Nanobody variants against a Burkholderiales thioredoxin

The target, thiol reductase thioredoxin from Burkholderiales: MGSQAVPALPASQDRAWWVVCFCAQWCGVCREFRDAFDALAQQQPALRMAWVDVEDDEDIVGDLDVETFPTILVAGEGRVRFFGPVLPQMAVLARMVAVLQAGKDEGEADAAAQALFQRVLGSR

The starting nanobody: QLQLVESGGGLVQAGGSLRLSCTASGSTYIMGWFRQGPGKEREFVAVIEVESGSTYYVDSVKGRFTISRDNAKNTLYLQMNSLKSEDTAVYYCAAGETPNLRMKYWGKGTRVTVSS

Predicted starting complex, target first:
């Protein structure tokens, strides 16, 4: 076994929903997706949004393996709900967030993804 | 457990064409193609939503690549025309499951090499 269930975030003061994009500057689709990401932020100002460049922000990414671009982390109420590749469209991203907010795709939080999210929070 | 099997990769001269196929073992919600060039992470290429038939392409392949699906055969296609050396990559079929459109399932990839 090795790992236990991911511990609850320490007295999370942030009950907001977060959307974090992981990309690199060489990736052309990332430039296209940045517009979609910014549009979502404008459409849903209650979302907390962050853009992480895996090469420039190596200290945030750490040794976590981001092998596919774009990759998204979505967290709600301090818990990572999704971490993985996503289609680079605002409508798809918005739909994914809505589905996760409704609780329709619940899964066990990965400890590495939780730690990554904490590093993103710490960098803000 | 959804399985995805790609085929159709190969060696082709610049300006040439190839058609990739990907057969899914079960129902899918969204299917697409990603590619991994030498020394790079995998990146998005094209996608099709199964229910609507809507498609989306990265700008660098628009007008050259066409994604399509045969729903009866549960098979995804990528027609690649006017190939360029920068299209050289391993091409991966991917599928998203409902409800959050996760790209959860991945094929083993099929190699496309475009020679000048």
């Amino acid at each position: 076994m090795g790992s236990q269930a991911v511990p609850a975030l320490p007295a999370s003061q942030d009950r907001a929903w977060w959307v974090v994009c992981f990309c690199a500057q060489w990736c052309g689709v990332c430039r296209e997706f940045r517009d979609a990401f910014d549009a979502l932020a404008q459409q849903q100002p209650a979302l907390r949004m962050a853009w992480v460049d895996v090469e420039d922000d190596e200290d945030i990414v750490g040794d976590l393996d981001v092998e596919t671009f774009p990759t998204i982390l979505v967290a709600g109420e301090g818990r990572v709900r999704f971490f993985g590749p996503v289609l680079p469209q605002m409508a798809v991203l918005a739909r994914m967030v809505a589905v996760l907010q409704a609780g329709k795709d619940e899964g066990e939080a990965d400890a590495a993804a939780q730690a990554l999210f904490q590093r993103v929070l710490g960098s803000r | 457990q959804l399985q995805l099997v790609e085929s159709g990769g190969g060696l082709v001269q610049a300006g040439g064409s190839l058609r990739l196929s990907c057969t899914a073992s079960g129902s899918t919600y969204i299917m697409g193609w990603f590619r991994q060039g030498p020394g790079k992470e995998r990146e998005f290429v094209a996608v099709i939503e199964v229910e609507s038939g809507s498609t989306y392409y990265v700008d660098s392949v628009k007008g050259r690549f066409t994604i399509s699906r045969d729903n009866a055969k549960n098979t995804l296609y990528l027609q690649m025309n006017s190939l360029k050396s920068e299209d050289t990559a391993v091409y991966y079929c991917a599928a998203g499951e409902t409800p959050n459109l996760r790209m959860k399932y991945w094929g083993k990839g099929t190699r496309v090499t475009v020679s000048s």

The nanobody's Arg42 and Phe44 form backbone hydrogen bonds with the target loop spanning Glu67 to Phe69. Its Ile30, Phe44, Val47, Tyr56 and Met103 gather around a second target loop, Pro85 to Gln89, while its residues 99 to 102 reach target Phe82, Asp105 and the helix bearing Val92 and Met96.

All structures and outcomes here are computed, not measured, and real binding may differ. Numbering is sequential along each chain, and residues are the nanobody's unless marked as the target's. Each mutant is compared with the parent, the best design so far.

1. Q: Is the Y56E, M103E mutant predicted to be a stronger binder? A: No, far weaker, with no reliable pose. In the parent, Tyr56 hydrogen-bonds to target Glu32 and rests on target Pro88 and Gln89, while Met103 covers target Pro85 and Leu87. Glutamates probably suit neither this largely nonpolar surface nor the nearby acid.

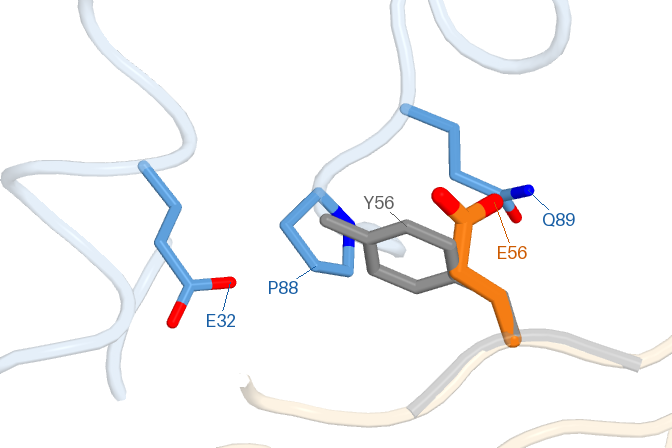
Y56E overlaid on the parent's pose near target Glu32, Pro88 and Gln89, with the old side chain gray, the new orange and target residues blue. Dashes in these pictures mark polar contacts in a single prediction; the text counts only contacts that most of the models share.

2. Q: Good or bad for predicted binding: P99E with R102P? A: Good, and this becomes the parent. Pro99 lay against target Val99 and Asp105, whereas Glu99 only grazes target Arg95. Pro102 keeps the arginine's contact with target Phe82 but loses its salt bridge to target Asp105. These contacts do not explain the gain.

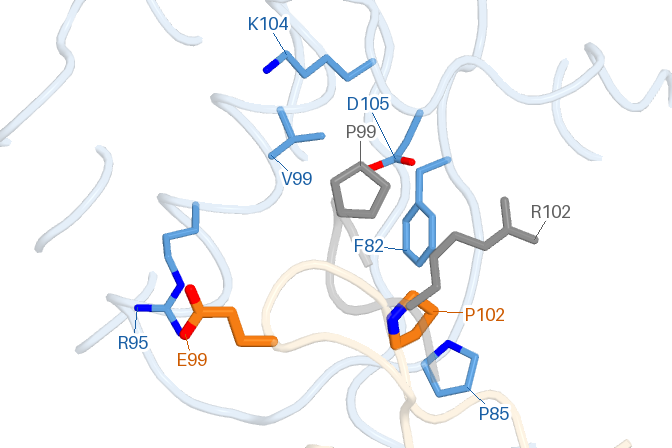
R102P and P99E near target Phe82, Arg95, Val99 and Asp105.

3. Q: Up, down or flat: how do Y56V and E99Q affect predicted binding? A: Sharply down, and the nanobody cannot be placed with confidence. Glu99 hardly touched target Arg95, so the likelier cause is valine being too short to replace Tyr56 against target Pro88 and Gln89.

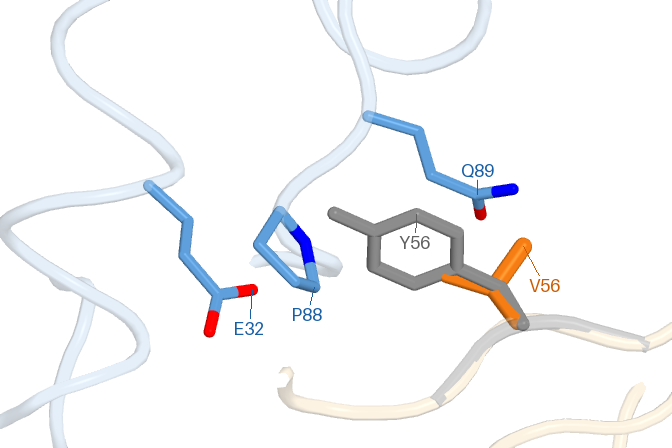
Y56V overlaid on the parent's pose near target Pro88 and Gln89.

4. Q: Is the Y56L, E99W mutant expected to bind more strongly? A: No, far more weakly, with no dependable pose. Leucine removes the ring lying on target Pro88 and Gln89, and tryptophan adds bulk near target Arg95. Either could be responsible.

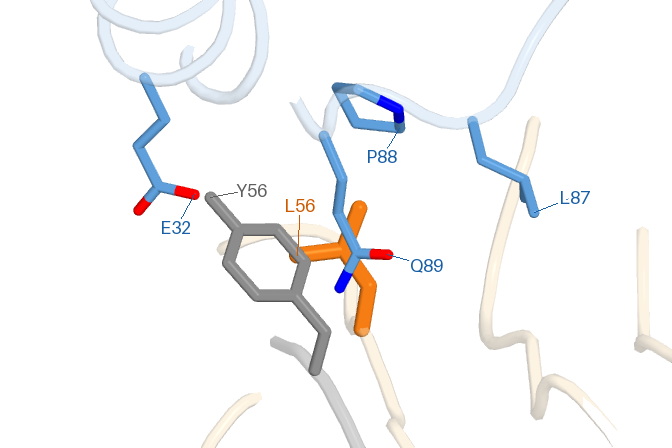
Y56L near target Leu87, Pro88 and Gln89.

5. Q: Good or bad for modelled binding: P102W with M103Q? A: Very bad, and the pose becomes uncertain. Tryptophan may crowd target Phe82, which Pro102 touched, while glutamine puts a polar amide where Met103 met target Leu87.

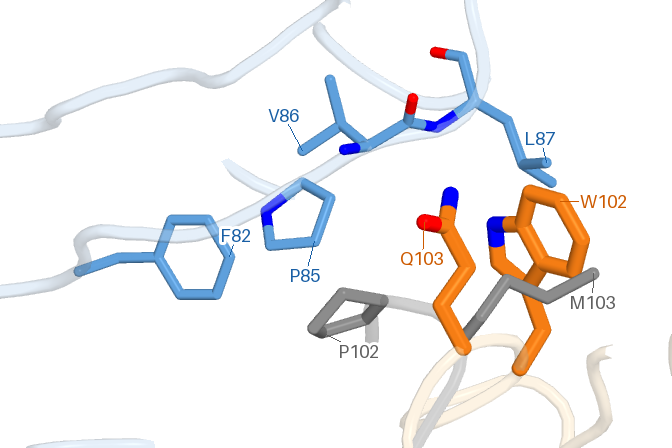
P102W and M103Q overlaid on the parent's pose near target Phe82 and Leu87.

6. Q: Up, down or flat: how do V47S and E99D affect computed binding? A: Up, and both replacements are carried forward. Ser47 touches target Leu87 as valine did, and Asp99 gives up the glutamate's faint contact with target Arg95. A smaller residue at 47 may fit more comfortably, but the contacts show no clear cause.

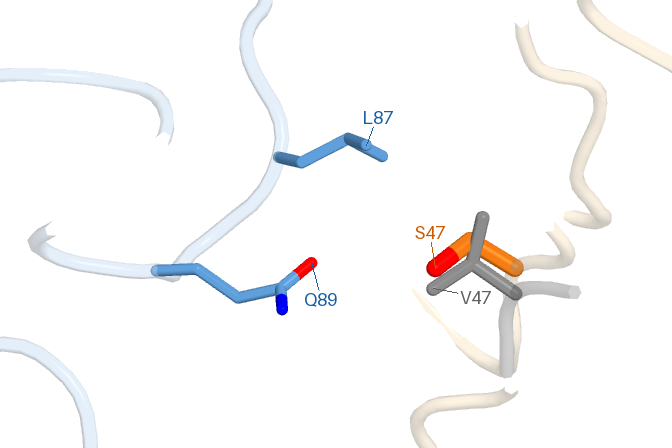
V47S near target Leu87 and Gln89.

7. Q: Is the Y56F, L101I mutant predicted to be a stronger binder? A: No, it does about as well, so the parent stays. Phe56 preserves the tyrosine's contacts with target Pro88 and Gln89, suggesting that the ring matters more than the hydroxyl. Ile101 only brushes target Phe82, which Leu101 lay against.

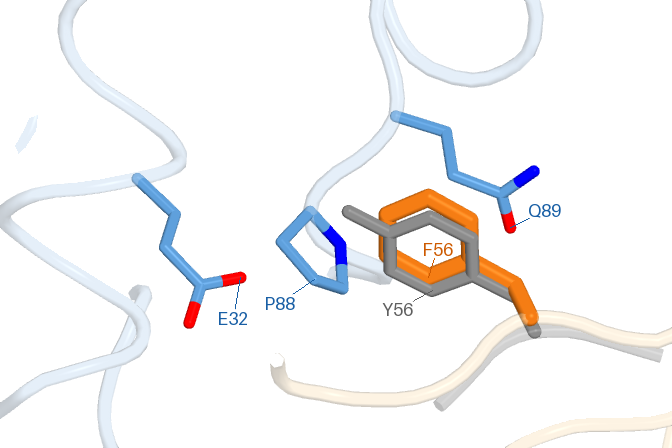
Y56F near target Glu32, Pro88 and Gln89.

8. Q: Good or bad for predicted binding: I30K with P102R? A: Neither good nor bad, and the pair is not kept. Lys30 retains the isoleucine's contact with target Leu87, perhaps through its hydrocarbon stem. Arg102 trades the proline's contacts with target Val86 and Met96 for target Phe82.

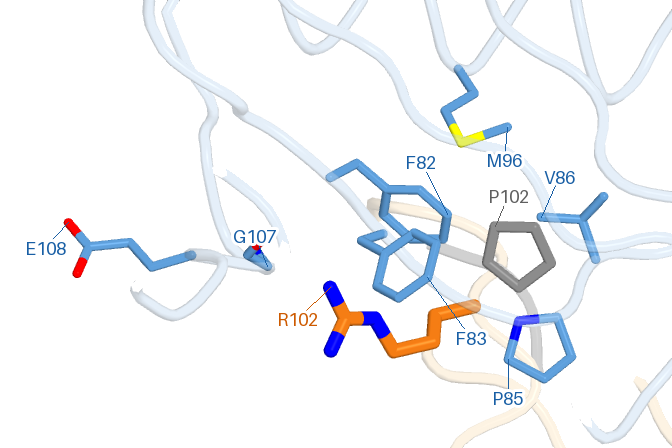
P102R near target Phe82, Val86 and Met96.

9. Q: Up, down or flat: how do P102R and M103K affect modelled binding? A: Far down, with no trustworthy pose. Pro102 touched target Val86 and Met96, and Met103 covered target Pro85, Val86 and Leu87. Since mutant 8 tolerates Arg102, suspicion falls on the lysine's charge against that nonpolar stretch.

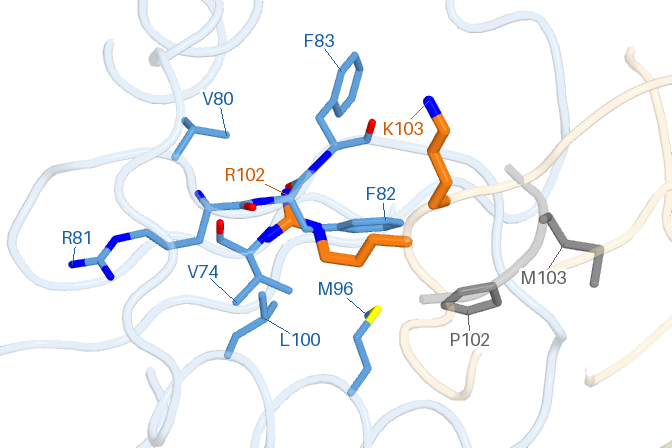
P102R and M103K overlaid on the parent's pose near target Arg81, Phe82 and Met96.

10. Q: Is the I30Q, S47F mutant expected to bind more strongly? A: No, more weakly. Both positions still touch target Leu87. Phe47 also reaches target Gln89, which Tyr56 leaves while gaining a hydrogen bond to target Glu32. The new ring may displace Tyr56, or polar Gln30 may suit the target leucine poorly.

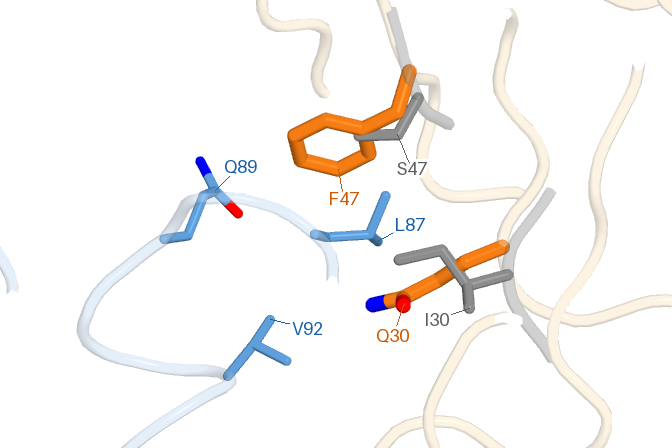
S47F and I30Q near target Leu87, Gln89 and Val92.

11. Q: Good or bad for computed binding: N100D with P102Y? A: Neither, so the parent stays. Asp100 loses the asparagine's contacts with target Arg95 and Val99 and sits near the like charge of target Glu106. Position 102 shifts from target Val86 and Met96 to target Phe82, and Leu101 picks up target Arg95. Gains and losses may cancel.

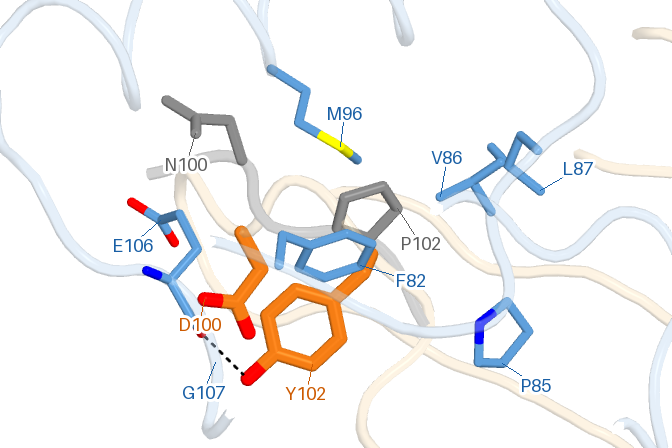
P102Y and N100D near target Phe82, Met96 and Glu106.

12. Q: Up, down or flat: how do I30A and M103K affect predicted binding? A: Steeply down, leaving the pose unresolved. Alanine shortens a side chain that met target Leu87, and lysine again replaces the methionine over target Pro85 to Leu87. Together with mutant 9, this suggests that charge at 103 is costly.

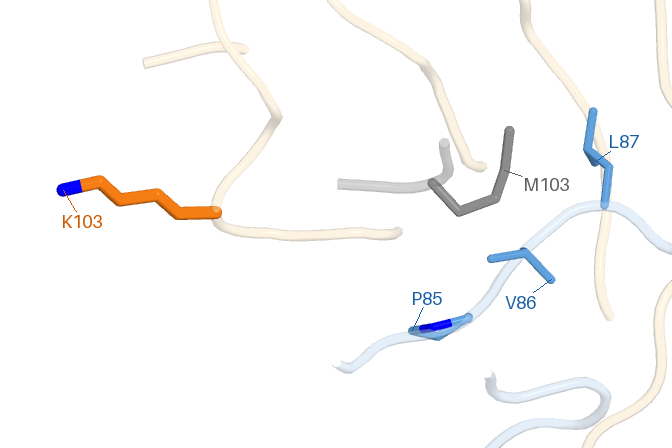
M103K overlaid on the parent's pose near target Pro85, Val86 and Leu87.

13. Q: Is the G96A, P102R mutant predicted to be a stronger binder? A: Yes, stronger, and it becomes the parent. Where Pro102 touched target Val86 and Met96, Arg102 lies on target Phe82, hydrogen-bonds to the backbone of target Arg81 and forms a salt bridge with target Asp105. Phe34 gains target Leu87, and Leu101 gains target Val92 and Arg95. Ala96, like the glycine, has no steady target contact. It may stiffen the nanobody loop, since Arg102 lacks these polar bonds in mutant 8.

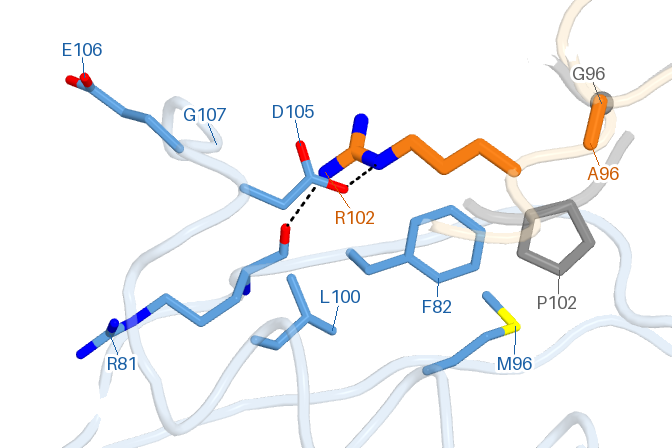
P102R and G96A near target Arg81, Phe82 and Asp105.

14. Q: Good or bad for modelled binding: I30L with S47V? A: Bad. Both positions keep touching target Leu87, but Phe34 loses it, and Asn100 loses its hydrogen bond to target Asp105. Small changes of shape around this target leucine may unsettle other contacts.

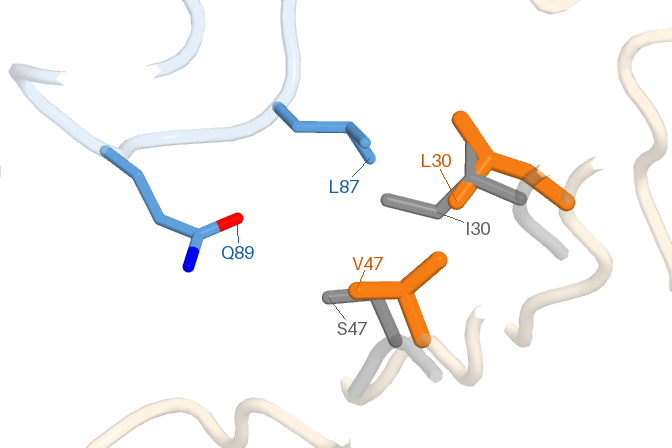
S47V and I30L near target Leu87 and Gln89.

15. Q: Up, down or flat: how do S47V and M103P affect computed binding? A: Far down. Both positions retain target Leu87, with Val47 adding target Gln89 and Pro103 adding target Pro85 and Val86. However, Asn100 and Arg102 both lose their bonds to target Asp105, possibly because proline reshapes their loop.

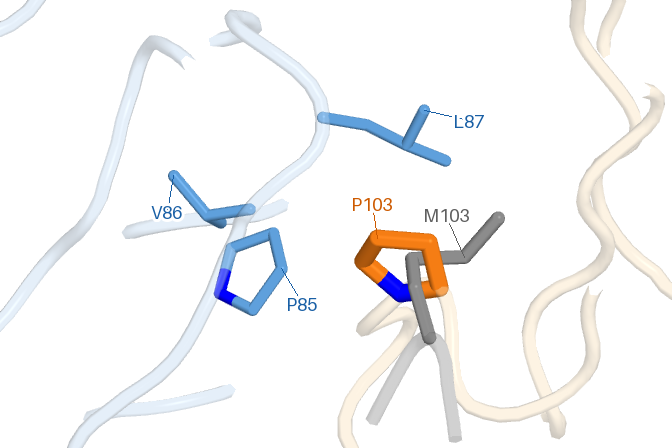
M103P near target Pro85, Val86 and Leu87.

16. Q: Is the S47V, D99S mutant expected to bind more strongly? A: No, far more weakly. Position 47 stays on target Leu87, and position 99 grazes target Val99 instead of target Arg95. Phe34 loses target Leu87 and Leu101 loses target Met96, though Tyr56 and Met103 gain contacts. These shifts leave the size of the drop unexplained.

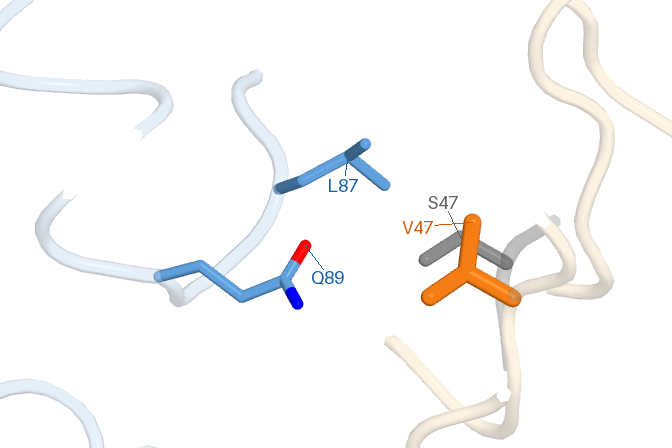
S47V near target Leu87 and Gln89.

17. Q: Good or bad for predicted binding: Y56G with N100M? A: Very bad. Gly56 loses target Pro88 and only skims target Gln89. Met100 exchanges a hydrogen bond to target Asp105 for contact with target Val99, Leu100 and Glu106, and the Arg102 salt bridge disappears. The new packing apparently cannot offset these losses.

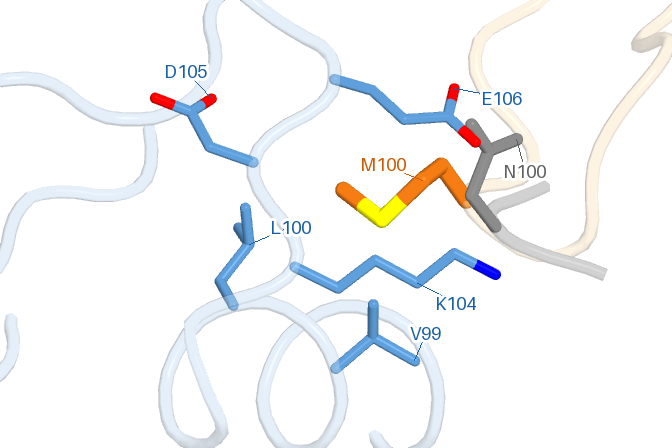
N100M near target Val99, Leu100, Asp105 and Glu106.

18. Q: Up, down or flat: how do S47W and Y56L affect modelled binding? A: Down. Position 47 still meets target Leu87, and position 56 still meets target Pro88 and Gln89, but Phe34 loses target Leu87 and Glu43 loses target Trp26. The added bulk at 47 may shift the nanobody, or leucine may fit less well than a flat ring.

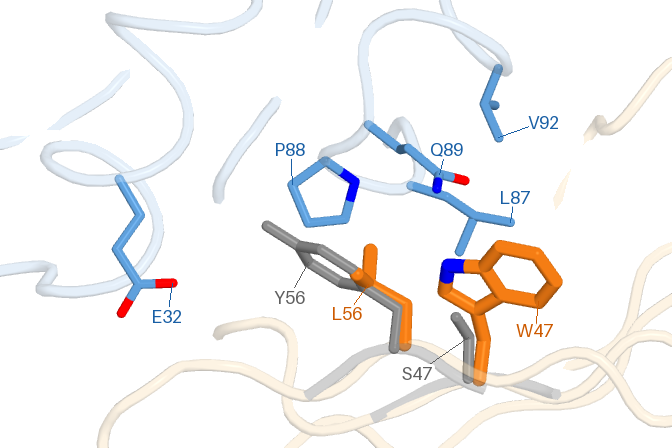
Y56L and S47W near target Leu87, Pro88 and Gln89.

19. Q: Is the I30Q, M103P mutant predicted to be a stronger binder? A: No, far weaker. Gln30 keeps target Leu87, but position 103 leaves it for target Pro85 and Val86, and Ser47 loses it too. Leu101 loses target Met96, and the Arg102 salt bridge breaks as in mutant 15, again suggesting that proline distorts the loop.

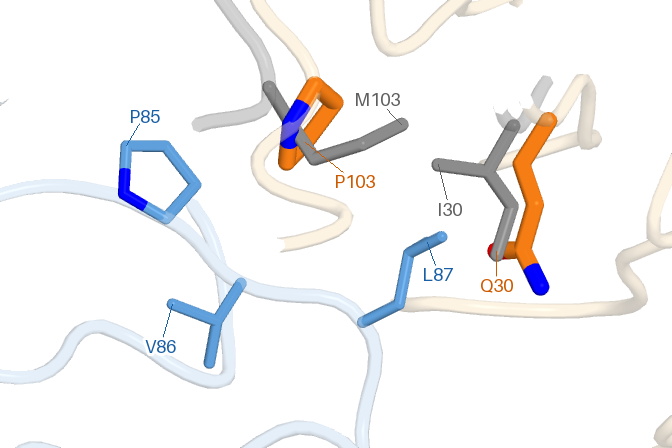
M103P and I30Q near target Pro85, Val86 and Leu87.

The best design is mutant 13, predicted to bind far better than the start. It carries V47S, G96A and P99D, with arginine back at 102.

Its sequence: QLQLVESGGGLVQAGGSLRLSCTASGSTYIMGWFRQGPGKEREFVASIEVESGSTYYVDSVKGRFTISRDNAKNTLYLQMNSLKSEDTAVYYCAAAETDNLRMKYWGKGTRVTVSS

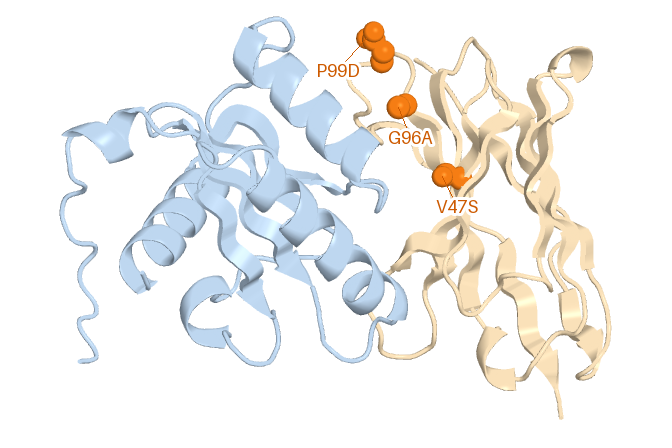
The final complex, with the target pale blue, the nanobody pale orange and side chains that differ from the start as orange spheres.

The predictions favor a binder that pairs its backbone with target Glu67 and Phe69 and surrounds target Leu87, here with Ile30, Phe34, Phe44, Ser47 and Met103. They favor an aromatic ring at 56 against target Pro88 and Gln89, a flexible, nonpolar methionine at 103, and a small serine at 47. In the best design, Leu101 lies on the target helix while Asn100 and Arg102 hold target Asp105, perhaps supported by Ala96 and Asp99.

The predictions argue against charged or polar residues or proline at 103, losing the ring at 56, and valine or large aromatics at 47. Added contacts alone do not ensure a gain. Because every mutant pairs two replacements, each preference at a single position remains an inference.